# Substitutions in a minibinder for a WXG100 protein

The target is a WXG100 family type VII secretion target from Micromonosporaceae.

Target sequence: MSTTEVSPDGLRNSAGRLIGVVERTDALLGAFQGRLDSVGAPWGNDELGAAIADVYQGAHAMVMNCYSSNLDTIDDYAERLDAAAFLFEEADAESRAQASALLDSQGWTRP

Starting binder: SSSSLAKSVLSALFKAVSDHEAWSSKVQKVLSKPENEDKYEDLFDYKEEFLEKFLKEHDKMAKAN

Predicted starting complex, target first:
Amino acid sequence: MSTTEVSPDGLRNSAGRLIGVVERTDALLGAFQGRLDSVGAPWGNDELGAAIADVYQGAHAMVMNCYSSNLDTIDDYAERLDAAAFLFEEADAESRAQASALLDSQGWTRP
Amino acid sequence: SSSSLAKSVLSALFKAVSDHEAWSSKVQKVLSKPENEDKYEDLFDYKEEFLEKFLKEHDKMAKAN
């Protein structure tokens, strides 16, 4: 079920859920990289080892770029939702202040 | 073993490219409409099987040396 409610709290909830996806993925990738680092670079230092290292590093970079590109897209969208939430709160607060001042100036008070 | 590693890397490259295009398409579709917010958790796509295959091949190479 989906709701497209536009409220500051709703926007922040949506942003938080997207940030959660990014953070979960980043944590798993960090753990993966740590495991990979612990094995080291077993290719050797000769010409064949250098060629193998180049192919492996290219594949690794391509995979990491794929993750980074999509995670950046998700993170950018979440930042825009948070920014929208902030703007809605500012406008609402200014509107409430203006309305309250108008009501007070016109003698709408409670005993 | 070098030829086998090269073939494994090429296969992984094709898989990674295909999976990235599908994942990127899903990201664009889900984020294009606010009513899709119930699908945000579906954007989680940690390619564990693919990455674990890389780790296994890397470990094999380290043990051979």

All structures and binding outcomes here are computed predictions, not measurements.

## Along the binder's helices

In the binder, W23 on helix 1 rests against target Y67 and N70, and Y40 on helix 2 against target S14 and L18. Should it bind better or worse after W23->F and Y40->I?

Far worse, the prediction says, with no reliable bound arrangement. Lost aromatic packing is plausible, but this variant alone cannot separate the substitutions. The start remains the working design.

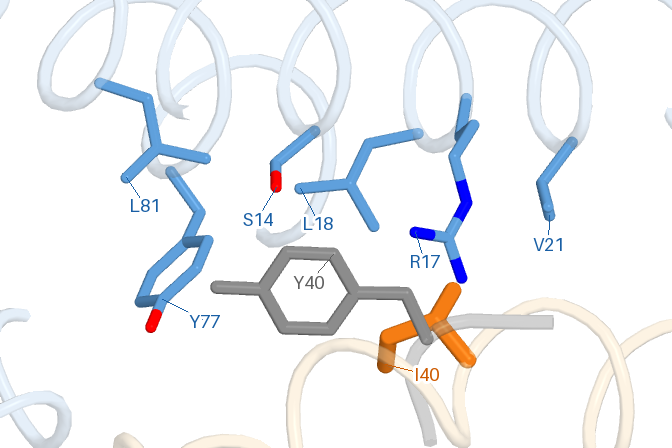
Y40->I near target S14, R17 and L18, with the old side chain gray, the new one orange and target residues blue. Each close-up shows one of several predicted models, with close polar atoms joined by dashes; the text goes by what most predictions agree on, which may be fewer bonds.

Binder H20 on helix 1 touches target C66, while D59 on helix 3 grazes target V39. Is a variant with H20->A and D59->E a downgrade?

No, it is a predicted upgrade and becomes the working design. A20 fits against target C66 and Y67, and E59 forms a salt bridge with target R35. Alanine may let the helices sit closer, and glutamate's extra length may bring its charge within reach. Either could explain the gain.

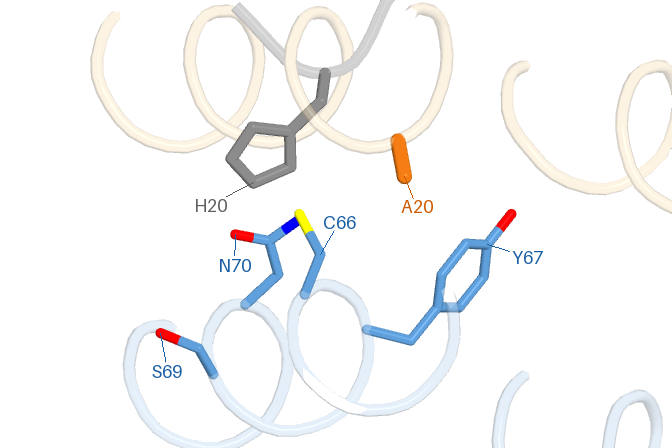
H20->A beside target C66 and Y67.

Binder W23 now meets target Y67, N70 and L71, and Y40 still meets target S14 and L18. Could W23->F with Y40->F cost the binder some grip?

No, the modelled grip stays about the same, and neither substitution is kept. F23 loses target L71, F40 retains both partners, and a few contacts shift elsewhere. The contrast with isoleucine suggests that position 40 needs its ring more than its hydroxyl, although the backgrounds differ.

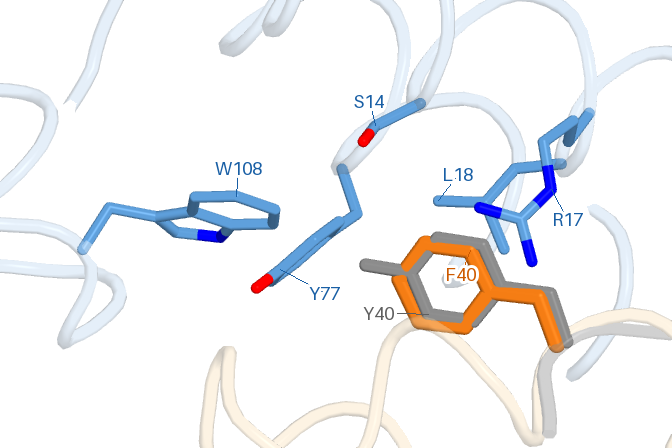
Y40->F beside target S14 and L18.

## Helix 1, the loops and the tail

Binder A20 lies against target C66 and Y67, and loop residue L51 among target L28, L29, F32 and Y67. Do A20->S and L51->M make a weaker binder?

Yes, a far weaker one by prediction, and the complex becomes uncertain. Serine's polarity or methionine's flexibility may disturb these largely hydrophobic contacts. Both are dropped.

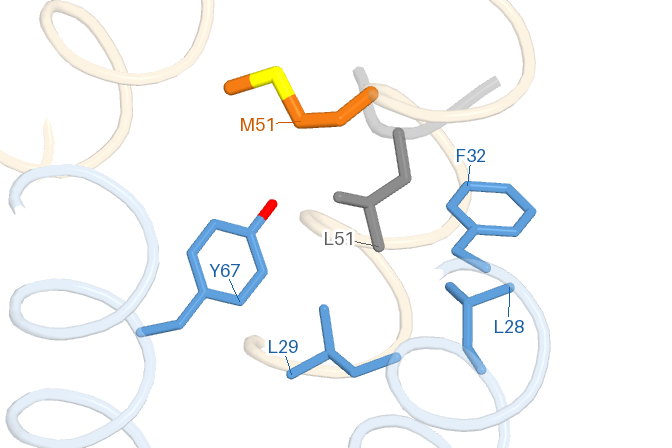
L51->M, overlaid on the working design's pose, near target L28, L29, F32 and Y67.

On binder helix 1, L13 contacts target Y56 and A59. Is the L13->R variant predicted to bind more strongly?

No, it is predicted to bind far more weakly and has no dependable placement. A long, charged side chain probably cannot be buried against this ring and methyl group, so leucine stays.

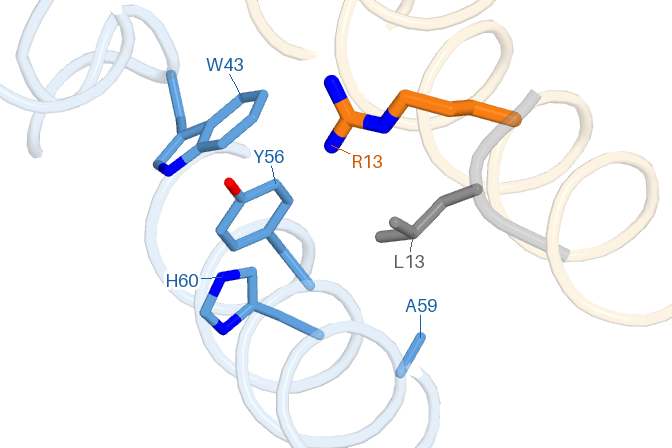
L13->R, overlaid on the working design's pose, near target Y56 and A59.

Binder loop residue P34 touches target G107 and W108, while W23 touches target Y67, N70 and L71. Does pairing W23->F with P34->E compromise recognition?

Yes, predicted recognition suffers, and the pair is set aside. E34 only brushes target Y77, F23 loses target L71, and A20 loses target Y67. Since F23 is tolerated alongside F40, losing proline's packing or rigidity seems the likelier cause.

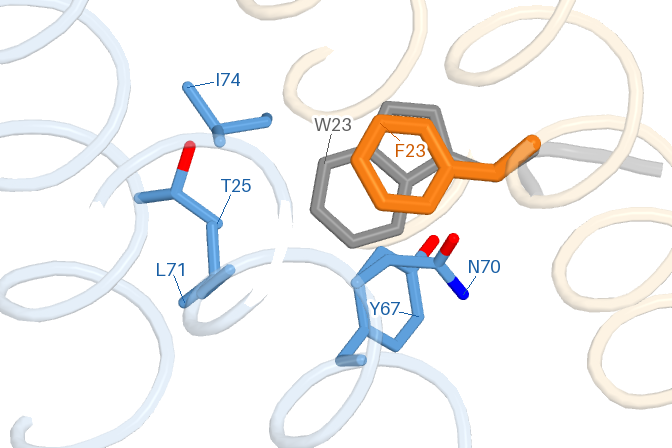
W23->F among target Y67, N70 and L71.

Early in binder helix 1, A6 touches target I52, while the terminal N65 hydrogen-bonds to the backbone of target P42. Would binding be better or worse after A6->Y and N65->L?

Much worse, as computed, and no convincing complex emerges. Tyrosine may crowd the site, and leucine's side chain cannot hydrogen-bond. Neither is carried forward.

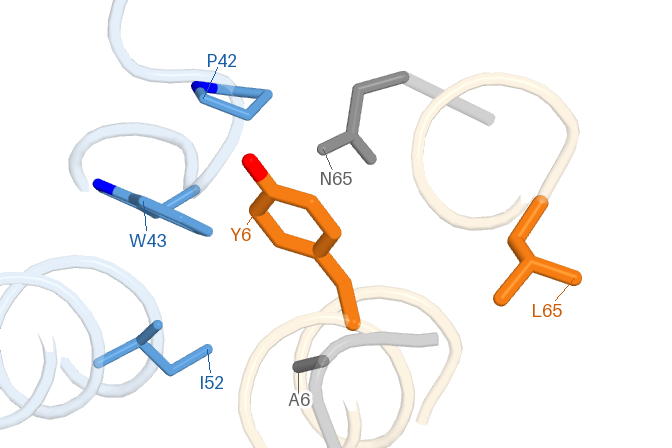
N65->L and A6->Y, overlaid on the working design's pose, near target P42, W43 and I52.

## From late helix 1 into helix 2

Binder V27 on helix 1 sits against target N70 and I74. Should V27->Y be considered a downgrade?

Yes, a large predicted downgrade, so valine stays. Y27 keeps only I74, and binder W23, P34 and F44 lose target L71, G107 and L28, respectively. Such scattered losses suggest that the bulky ring shifts the binder.

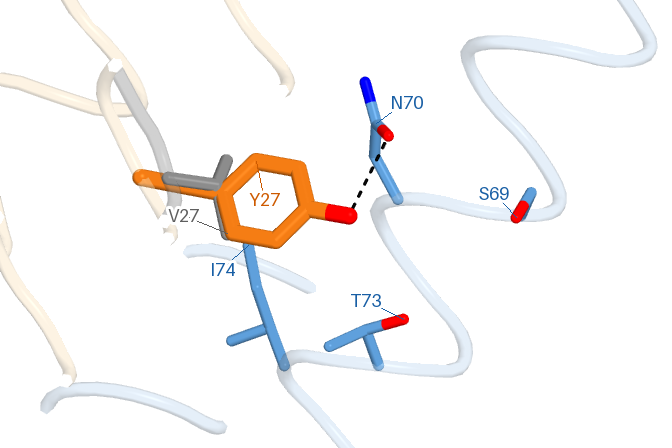
V27->Y beside target N70 and I74.

Binder S24 on helix 1 hydrogen-bonds to target N70, and loop residue D38 hardly reaches target R17. Could S24->L with D38->E loosen the binder's hold?

Yes, the expected hold loosens sharply, leaving no trustworthy pose, and both are discarded. Replacing a small hydrogen-bonding group with leucine looks more disruptive than lengthening a peripheral acid, though neither is tested alone.

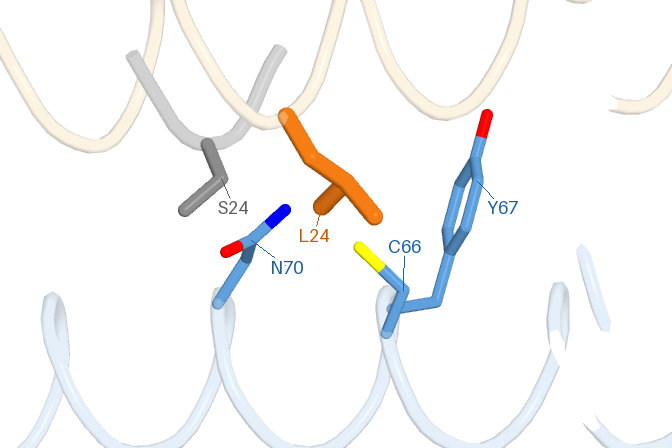
S24->L, overlaid on the working design's pose, near target C66, Y67 and N70.

Binder L31, late in helix 1, nestles among target L18, I74 and Y77, with a backbone hydrogen bond to Y77. Does L31->S, together with S24->Y at the contact with target N70, weaken the binder?

Yes, greatly, according to the prediction, which cannot place it reliably. Serine probably leaves a hydrophobic site underfilled, while tyrosine may overfill position 24. The working design stands.

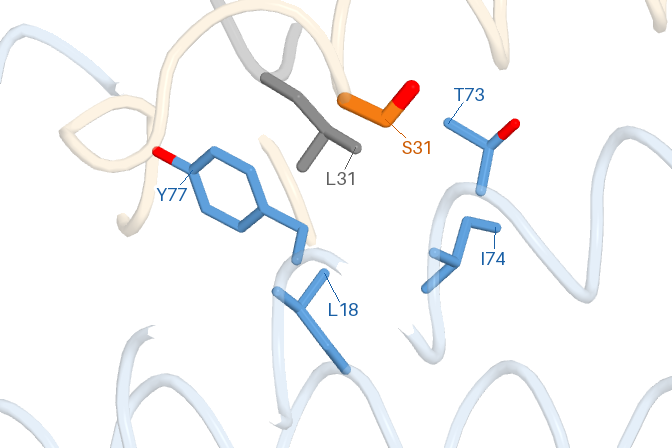
L31->S, overlaid on the working design's pose, near target L18, I74 and Y77.

On binder helix 2, F44 contacts target V21, R24 and L28, while W23 on helix 1 retains target Y67, N70 and L71. Is a variant with W23->F and F44->L predicted to bind more strongly?

Yes, it appears to, and it becomes the working design. F23 keeps tryptophan's partners, L44 keeps target V21 and R24, and binder L43 gains target V21, although L51 loses target Y67. The smaller leucine may help helix 2 settle, but the gain belongs to the pair.

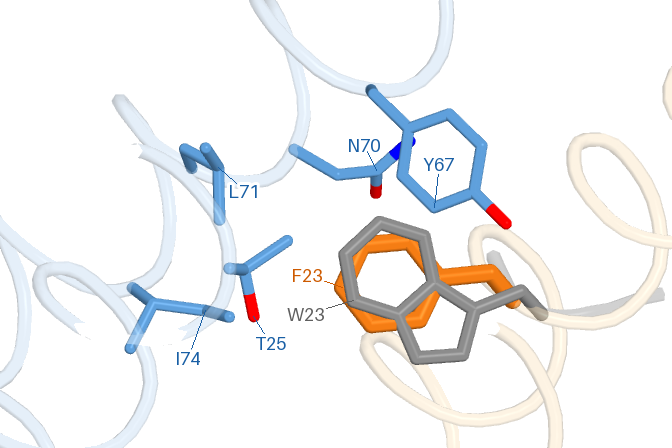
W23->F beside target Y67, N70 and L71.

Binder loop residue E37 hydrogen-bonds to target S14 and makes a backbone hydrogen bond with target R17. L10 on helix 1 has no consistent target partner. Do L10->I and E37->Y compromise recognition?

Yes, severely in the model, which finds no clear binding mode. Tyrosine may disrupt the loop's polar contacts, or branched isoleucine may suit the helix less well. Neither is kept.

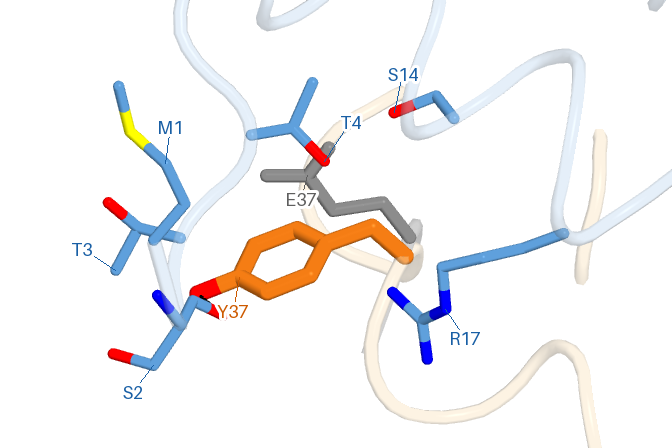
E37->Y near target S14 and R17.

Binder L31 still meets target L18, I74 and Y77, and D38 skims target R17. After L31->F and D38->W, would the binder hold the target more tightly or less?

Less tightly, by prediction, so both are dropped. F31 adds target T73, and W38 reaches target Y77 and L81. However, binder E37 loses its hydrogen bonds as E35 and Y40 take up target S14. The rings may rearrange the loop at a cost that extra packing cannot repay.

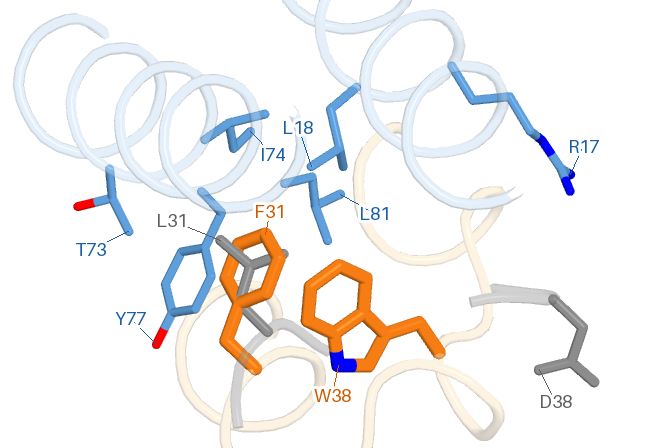
L31->F and D38->W near target L18, T73, I74, Y77 and L81.

Binder V27 touches target N70 and I74, and L44 touches target V21 and R24. Does combining V27->I with L44->E count as a step down?

Yes, a steep predicted one, without a credible complex, and the working design is unchanged. Although glutamate could in principle pair with R24, its charge may sit badly against V21. Isoleucine may also crowd position 27.

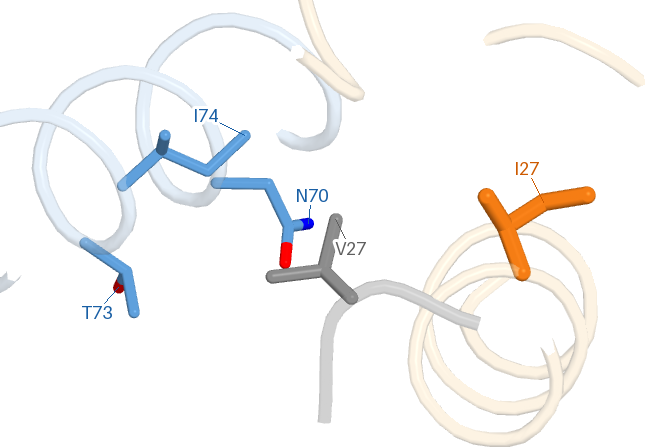
V27->I, overlaid on the working design's pose, near target N70, T73 and I74.

## The early turns of helix 1

Binder L10 makes no lasting contact with the target. Could L10->S cost any grip?

Yes, the computed grip is far looser and the binder's position uncertain, so leucine stays. Direct contacts do not explain this. Serine may destabilize the helix or the binder's own packing.

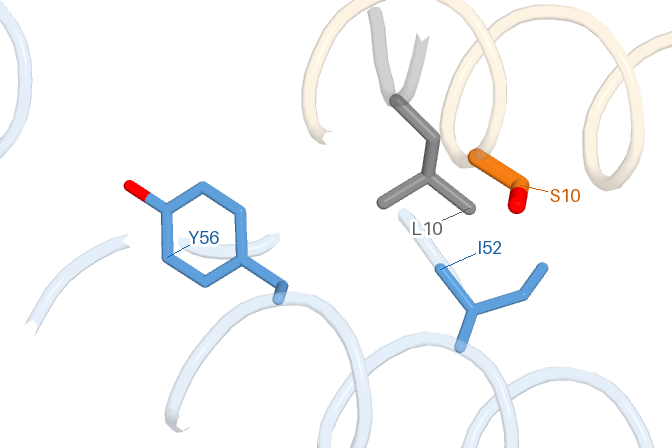
L10->S, overlaid on the working design's pose, near target I52 and Y56.

Binder V9 rests on W43 in a target loop. Does V9->Y make a weaker binder?

No, it is predicted to make a far stronger one, and it is kept. Y9 hydrogen-bonds to target W43 and lies against both W43 and I52. Binder L10 gains target V55 and M61 gains target I52, while L51 loses target L28. Tyrosine probably fills space beyond valine's reach while adding a polar anchor.

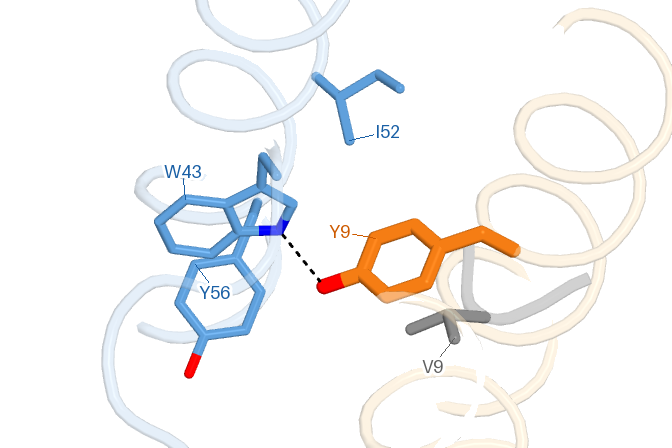
V9->Y beside target W43, I52 and Y56.

## The whole interface

The best design overall carries V9->Y, H20->A, W23->F, F44->L and D59->E, and is predicted to bind far better than the start.

Final sequence: SSSSLAKSYLSALFKAVSDAEAFSSKVQKVLSKPENEDKYEDLLDYKEEFLEKFLKEHEKMAKAN

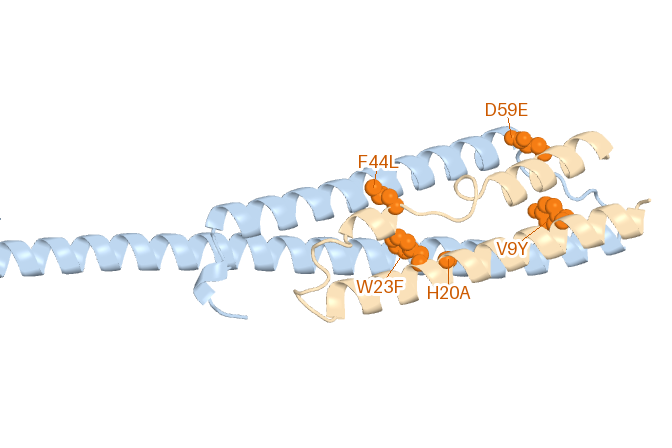
The final complex, with the target pale blue, the binder pale orange and side chains that differ from the start as orange spheres.

The predictions favor closely sized hydrophobic side chains along the target's helices: binder L13 against target Y56 and A59, small A20 against C66 and Y67, compact V27 against I74, and L31 among L18, I74 and Y77. They also favor aromatic rings at binder positions 23 and 40, with leucine at 44 accompanying F23. Binder L51, F54 and L55 cover target F32.

Polar anchors complete the favored interface: binder Y9 with target W43, the clearest single gain, then S24 with target N70, E37 with target S14, and N65 with the backbone of target P42. Binder glutamates meet target R17 and R35.

The predictions argue against charge at binder position 13, a large ring at 27 and serine at 10. Less directly, paired substitutions warn against bulk at 24 and polar side chains at 31 or 44.